Tuning a nanobody against a DUF882 domain-containing protein

The target, a DUF882 domain-containing protein from Hyphomicrobiales: MAVIFTVSVPVLARADSAIEQVSFQPQVKGLRCLKAETVAMIRELVEKIGPIQITSTCGGRHARNSQHYKGKAIDFRPLATTPRKAAAVAKTLDAVGGVGSYSNGLVHVDVGDRQLAWYGIKRSNRRFAYNTRGR

The starting nanobody, numbered sequentially along its chain: EVQLLESGGGLVQPGGSLRLSCAASGRTSSIHRMAWFRQAPGKERELVSEITLNGATDYADSVKGRFTISRDNSKNTLYLQMNSLKPEDTAVYYCNAISISGPLSDDYWGQGTLVTVSS

Folding the sequences together gives this model.
Amino acid sequence: MAVIFTVSVPVLARADSAIEQVSFQPQVKGLRCLKAETVAMIRELVEKIGPIQITSTCGGRHARNSQHYKGKAIDFRPLATTPRKAAAVAKTLDAVGGVGSYSNGLVHVDVGDRQLAWYGIKRSNRRFAYNTRGR
Amino acid sequence: EVQLLESGGGLVQPGGSLRLSCAASGRTSSIHRMAWFRQAPGKERELVSEITLNGATDYADSVKGRFTISRDNSKNTLYLQMNSLKPEDTAVYYCNAISISGPLSDDYWGQGTLVTVSS
């Protein structure tokens, strides 16, 4: 049985609408819980790195005082570039505080007050849930 | 609505090679990213390599220079060429695809194919 890959033209026609470049895993309820500054940061991010899949906004289990609970963070997978390149670009954005990347390909970005960067080997690690540091 | 089927796993000696395949079927036109993940016993699933619609690739540091991801769009098939295999590469390898439909994006996973590198 032959399977034909049909590669659609990338959504270049929608490149000017940053919100249309954002998609969500089914458990994510969209952007409504996020603060306006977080949404503005996401718009700037996707303008630079292209489409993303958001895997977490305000819900789920995170460290105490997590920026996620404050509506100031997302976890995402970049769709048009690599996690390493996406994290590097995120660090250049004035609004961005914390940037984390993980061995499972997720990237965390927030608009918190502290500029931090880290690499995690696994997200379910209890130590990781308490700390933001490069490892 | 997207089905992924891996093949090509097996038992191989250190230094050997394998080529994994992942055949995609169903609504494949909505696929925006494909990847290989692996999970060794007792470890978290980790990203091994990925390829975007535009052909950009990335690799875990542990496999750079030894593994090559590629995609044959005419056959809806993702490949992973694995060379210079090491016992540490022993794992179940999973094909992953991200499909976008409007505001939703879904992850699809294959059943996995076992690679055993035995010294």
């Amino acid at each position: 049985m032959a399977v034909i890959f049909t590669v659609s033209v990338p959504v270049l026609a929608r490149a000017d609408s940053a919100i249309e470049q954002v998609s969500f895993q089914p458990q994510v309820k969209g952007l409504r819980c996020l603060k306006a500054e977080t949404v503005a940061m996401i718009r700037e991010l996707v303008e630079k790195i292209g489409p993303i899949q958001i895997t977490s906004t305000c819900g789920g289990r995170h460290a105490r005082n997590s920026q996620h609970y404050k509506g100031k963070a997302i976890d995402f997978r970049p769709l048009a570039t690599t996690p390493r390149k996406a994290a590097a670009v995120a660090k250049t954005l004035d609004a961005v505080g914390g940037v984390g990347s993980y061995s499972n390909g997720l990237v965390h970005v927030d608009v918190g007050d502290r500029q931090l960067a880290w690499y995690g080997i696994k997200r379910s690690n209890r130590r990781f849930a308490y700390n933001t540091r490069g490892r | 609505e997207v089905q992924l089927l891996e093949s090509g796993g097996g038992l191989v000696q250190p230094g050997g090679s394998l080529r994994l395949s992942c055949a995609a079927s169903g609504r494949t036109s909505s696929i925006h990213r494909m990847a290989w993940f692996r999970q060794a016993p007792g470890k978290e699933r980790e990203l091994v390599s990925e390829i975007t619609l535009n052909g950009a690739t990335d690799y875990a540091d542990s496999v750079k220079g030894r593994f090559t991801i590629s995609r044959d769009n005419s056959k809806n098939t993702l490949y992973l060429q694995m060379n210079s295999l090491k016992p540490e590469d022993t794992a179940v390898y999973y094909c992953n695809a991200i499909s976008i439909s409007g505001p939703l994006s879904d992850d699809y996973w294959g059943q996995g194919t076992l690679v055993t590198v035995s010294s």

Every structure and every change in binding here is a prediction, not a measurement.

The first step is S99->A/P103->R in the binder's CDR3. S99 has no lasting contact, while P103 pairs backbone to backbone with target F24. After these mutations, how well does the nanobody bind?

Result: Better than before, by prediction, so this variant becomes the parent, the design that further mutations build on. R103 keeps the pairing, lies against target E20 and F24, and hydrogen-bonds to the backbone of target I19 and E20. The pose shifts, costing binder D107 its salt bridge to target R77. Arginine's reach may explain the gain, though A99, still out of steady contact, could contribute.

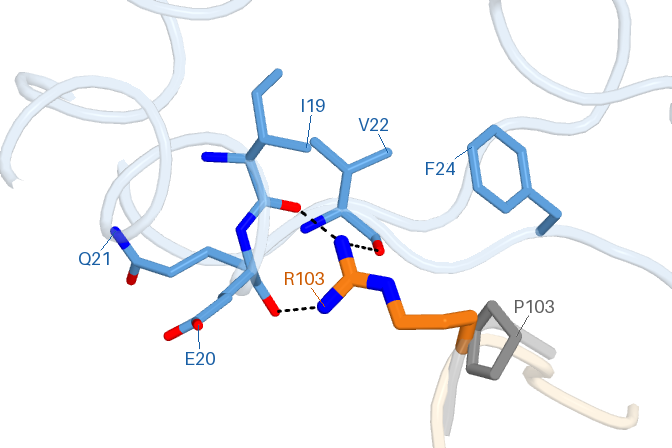
P103->R, with the old side chain in gray, the new in orange, and target I19, E20, Q21, V22 and F24 in blue. Throughout, dashed lines are the polar contacts of just the one model drawn; only those that persist from model to model count as bonds in the text.

Binder I98, in CDR3, rests against target Q53 and L79. Would swapping the parent for the I98->L variant improve our hit?

Result: No, a large predicted setback, with no reliable pose. Leucine is similar in size and greasiness, which suggests that isoleucine's branching close to the backbone matters here.

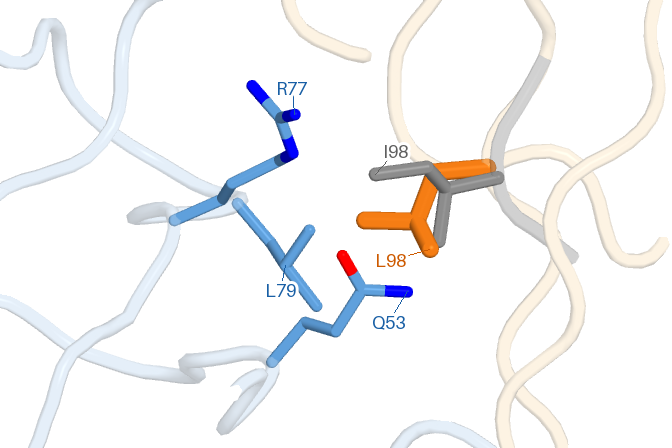
I98->L laid onto the parent's pose, beside target Q53, R77 and L79.

Besides I98 on target Q53 and L79, CDR3 has S105 hydrogen-bonding to target S23, F24 and Q53, and D106 grazing target P26. Suppose someone swaps in I98->G/S105->Y/D106->N. Would that be an upgrade?

Result: No, a severe predicted downgrade, and the binder cannot be placed with confidence. Glycine removes a packing side chain and tyrosine may crowd a polar site, but this step cannot separate the mutations.

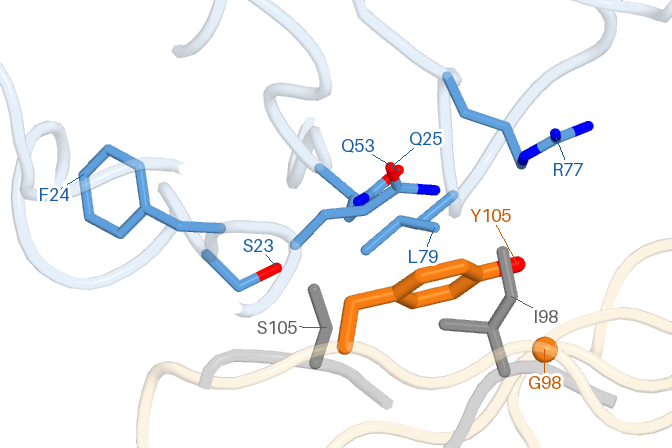
S105->Y and I98->G near target S23, F24, Q53 and L79.

In CDR2, binder T52 sits against target L79 and A80. True or false: T52->E makes the nanobody a weaker binder.

Result: True, it is predicted to be far weaker, and no dependable pose emerges. A longer, charged side chain probably fits poorly against these nonpolar residues.

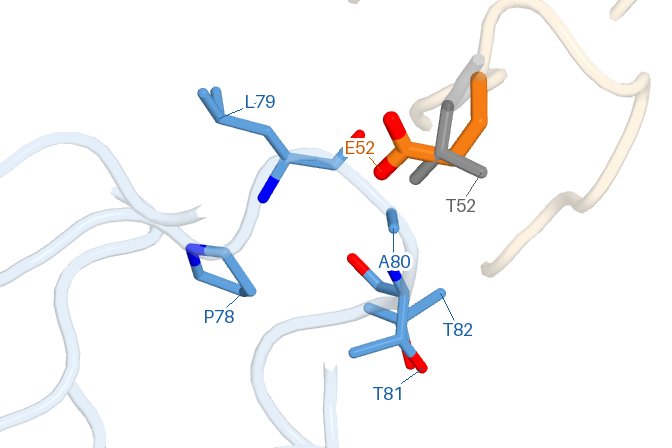
T52->E beside the target stretch from P78 to T82.

Binder E50, in CDR2, skims target T82 and P83. In CDR3, R103 holds target I19, E20 and F24, and D107 hydrogen-bonds to target Q25 and Q53. Is the E50->Y/R103->S/D107->Y variant predicted to be the better binder?

Result: No, predicted much worse, without a trustworthy pose. Losing the arginine and aspartate hydrogen bonds is a plausible cause, as is the bulk of the tyrosines.

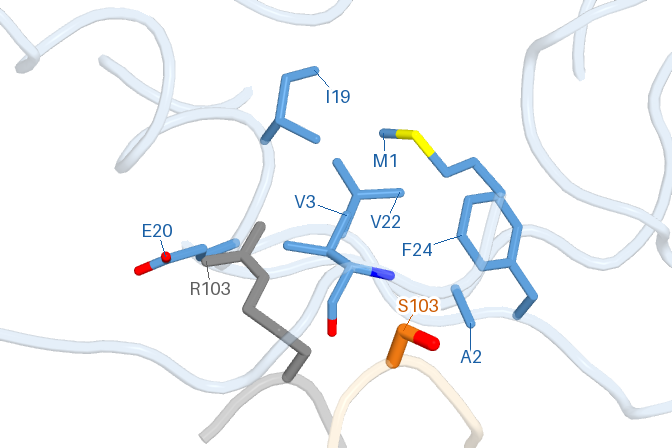
R103->S near target I19, E20, V22 and F24.

Binder L104, in CDR3, leans on target P26. After L104->R, how well does the nanobody bind?

Result: It is expected to bind better, and this variant becomes the parent. R104 still leans on P26 and adds a hydrogen bond to the backbone of target V28, although the binder's S105 side chain loses its bond to target F24. Arginine seems to suit this loop because its stem packs while its tip donates hydrogen bonds.

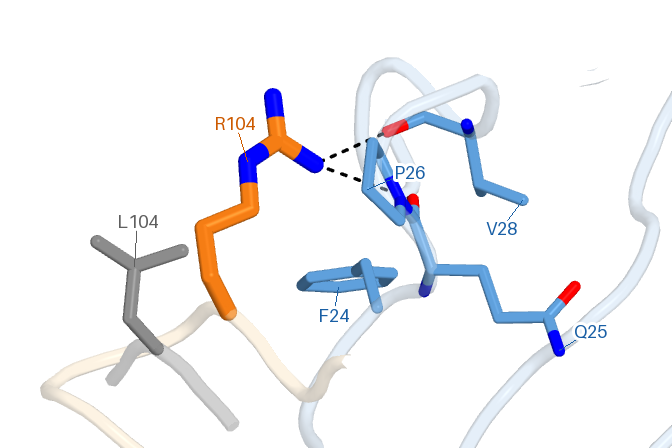
L104->R with target F24, Q25, P26 and V28.

Binder H32, in CDR1, only brushes target L79. Would trading the parent for the H32->A variant improve our hit?

Result: No, the predicted change is lateral, and the parent stays. Alanine brushes L79 too, so the histidine ring apparently adds little.

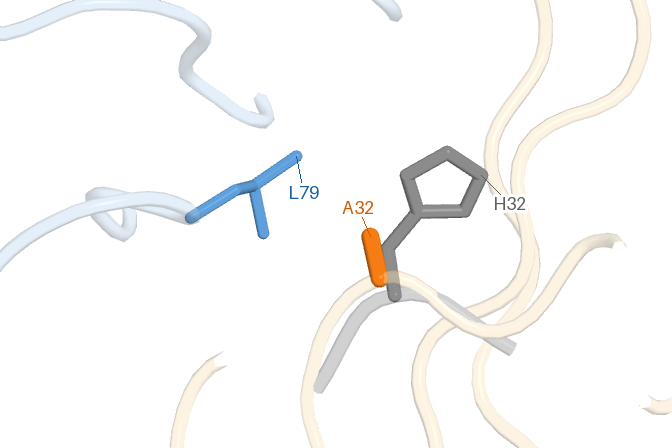
H32->A next to target L79.

In CDR3, binder I100 presses on target L79, while Y108 has no regular partner on the target. Suppose someone swaps in I100->G/Y108->E. Would that be an upgrade?

Result: No, a large computed downgrade. Neither new residue holds the target, and packing is lost between binder R104 and target P26 and between binder S105 and target Q53. Target R77 gains a hydrogen bond from binder N96 and a salt bridge from D107, evidently too little to compensate. Glycine may uncover L79 and loosen the loop, though E108 could share the blame.

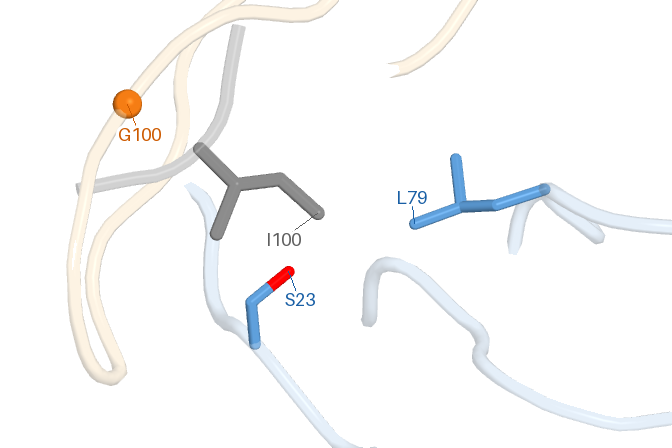
I100->G with target S23 and L79.

The parent's I98 still lies against target Q53 and L79. True or false: I98->K weakens binding.

Result: True, modelled binding is far weaker, with no convincing pose. Burying a charge is likely costly, but since leucine also fails, shape is probably part of the reason.

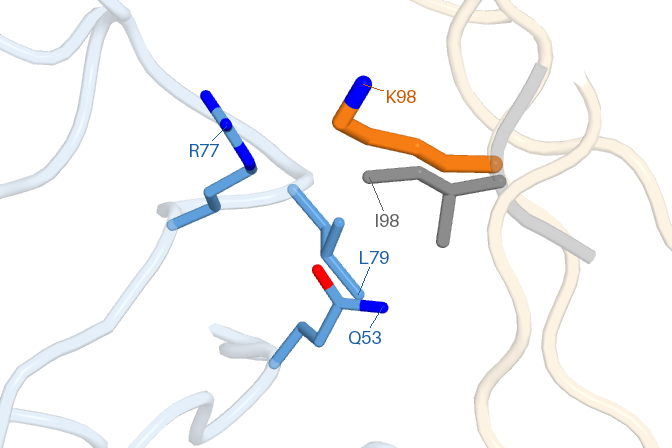
I98->K laid onto the parent's pose, beside target Q53, R77 and L79.

Binder R33, in CDR1, touches target L79 and lies near the like charge of target R77. Binder R104 engages target P26 and V28, and S105 bonds to target S23, F24 and Q53. Is the R33->S/R104->I/S105->G variant predicted to be the better binder?

Result: No, predicted far worse, and its placement is uncertain. Each mutation replaces a side chain that contacts the target, so the harm may be cumulative.

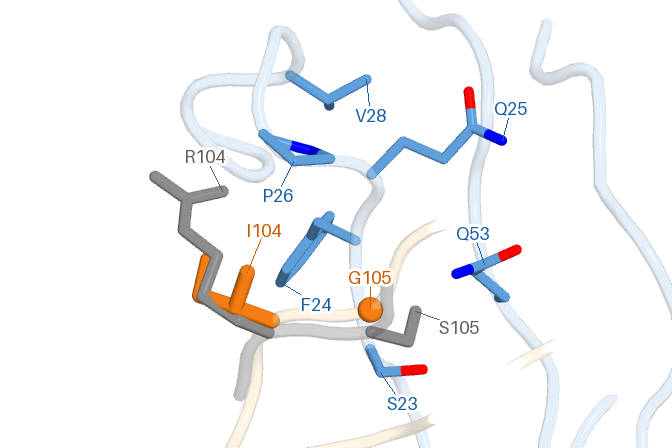
S105->G and R104->I near target S23, F24, P26, V28 and Q53.

Binder S101, in CDR3, makes no persistent contact with the target. After S101->R, how well does the nanobody bind?

Result: About as well as before, by prediction, so the parent is kept. R101 finds no partner either, and binder E46 slips off target S103. Extra reach and charge seem to bring nothing here.

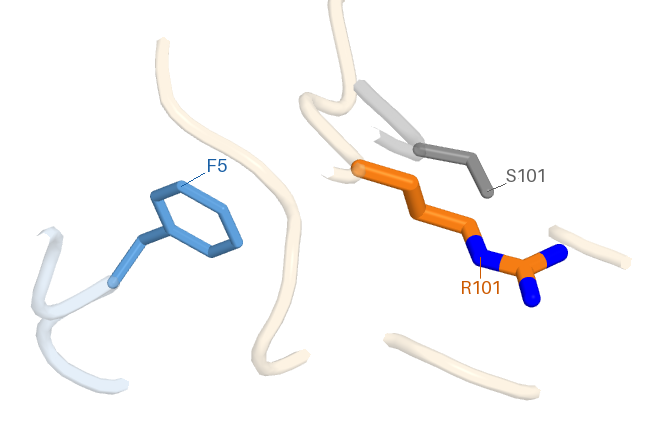
S101->R with target F5.

Binder H32 grazes target L79. In CDR2, L53 pairs with the backbone of that leucine and rests on target A80, while A56 has no stable contact. Would replacing the parent with the H32->A/L53->S/A56->I variant improve our hit?

Result: Yes, a predicted improvement, and all three mutations pass into the parent. A32 still grazes L79, S53 gives up the old contacts, and I56 lightly touches target A80, T81 and T82. Elsewhere, binder E44 gains a salt bridge to target R123, and binder E50 stops packing against target P83. H32->A alone changes little, which points toward the CDR2 pair, but the contacts do not clearly explain the gain.

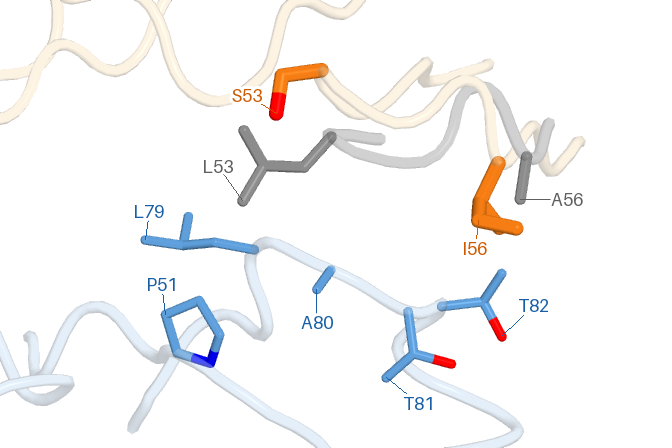
L53->S and A56->I near target L79, A80, T81 and T82.

In CDR1, binder A32 skims target L79, and R33 lies against target L79 and R77 despite sharing the latter's charge. Suppose someone swaps in A32->F/R33->L. Would that be an upgrade?

Result: No, a predicted downgrade. F32 settles on target P51 and L79, L33 keeps the arginine's packing partners, and binder E50 gains a salt bridge to target R77. However, binder E44 loses its salt bridge to target R123, and binder E46 and T52 come off target S103 and L79, respectively. Those losses may outweigh the relief from charge repulsion.

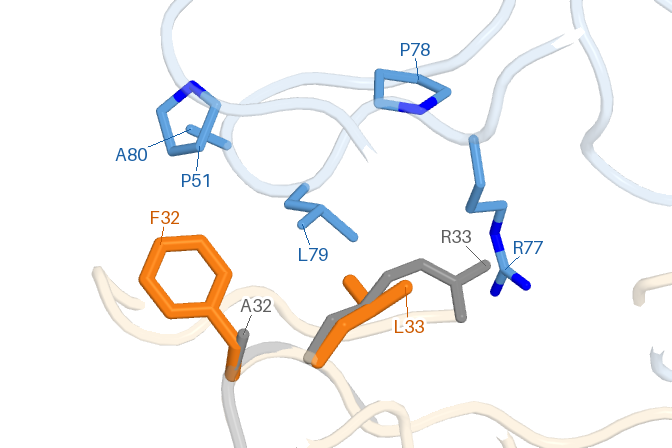
R33->L and A32->F near target P51, R77 and L79.

Binder T57, in CDR2, just reaches target T82, while D107, in CDR3, hydrogen-bonds to target Q25 and Q53. True or false: T57->Q/D107->A makes the nanobody a weaker binder.

Result: True, it is computed to be weaker. Q57 has no lasting contact, and A107 merely brushes target N131. Binder T52 trades target L79 for T81, and binder S53 bonds to the L79 backbone. Losing aspartate's bonds to the glutamines is the likeliest cause, though it is not isolated.

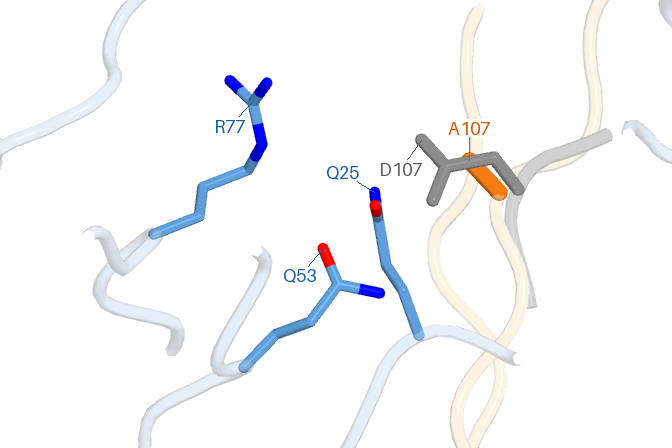
D107->A with target Q25, Q53 and R77.

Binder D106, in CDR3, makes only glancing contact with target P26 and Q53. Is the D106->N variant predicted to be the better binder?

Result: No, predicted comparable, and the parent stands. N106 keeps the same light contacts. Binder R104 takes over packing against target F24 from R103 and gains bonds to the backbone of target Q25 and V28. The charge at 106 appears dispensable.

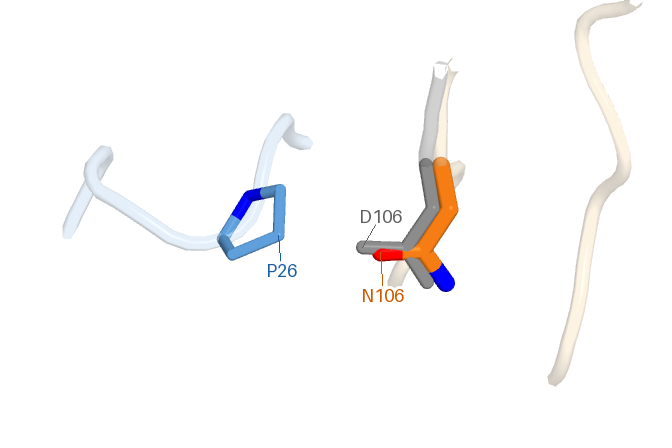
D106->N beside target P26.

Binder S105 hydrogen-bonds to target S23 and Q53 and pairs with the backbone of target F24. After S105->Y, how well does the nanobody bind?

Result: Far less well, by prediction, and no reliable pose is found. Tyrosine also has a hydroxyl, but its ring probably cannot fit where the backbones run so close. This mutation could by itself account for the loss with I98->G/S105->Y/D106->N.

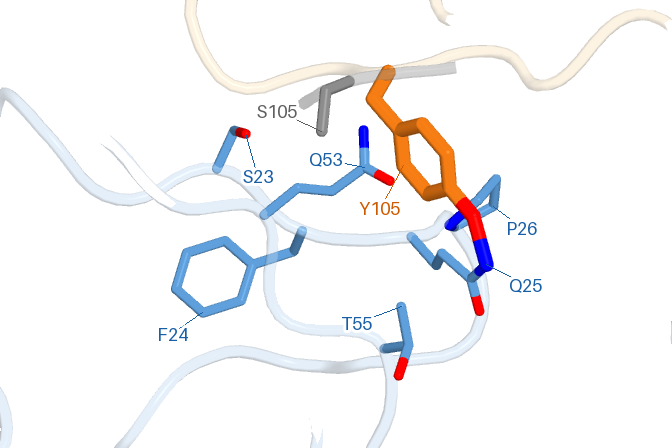
S105->Y among target S23, F24, Q25, P26, Q53 and T55.

The best design overall carries H32->A/L53->S/A56->I/S99->A/P103->R/L104->R. It is predicted to bind far better than the starting nanobody, and its interface is modelled with confidence.

Its sequence: EVQLLESGGGLVQPGGSLRLSCAASGRTSSIARMAWFRQAPGKERELVSEITSNGITDYADSVKGRFTISRDNSKNTLYLQMNSLKPEDTAVYYCNAIAISGRRSDDYWGQGTLVTVSS

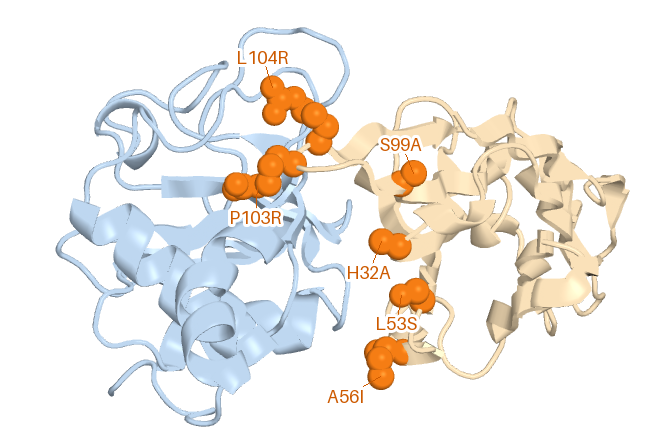
The whole final complex, with the target in pale blue, the binder in pale orange and the side chains that differ from the start as orange spheres.

For this target, the predictions favor a CDR3 that pairs with the backbone of target F24, with a small polar serine at binder 105 for target S23 and Q53, and probably aspartate at 107 for target Q25 and Q53. They favor long hydrogen-bond donors, namely arginine, at binder 104 and probably 103, although the contacts of R104 vary between models. Around target L79 they favor compact, branched side chains: binder I98, T52 and, less certainly, I100.

The binder's framework also carries the modelled interface, though no step mutates it. Hydrophobic F37 and L47 meet the target around N104, while acidic E44 and D61 pair with target R123 and R84.

Alanine at binder 32, arginine at 101 and asparagine at 106 are tolerated. The predictions argue against leucine or lysine at 98, glutamate at 52 and a bulky ring at 105, and against making 32 and 33 larger hydrophobes such as phenylalanine and leucine together, even though that removes a like-charge pairing.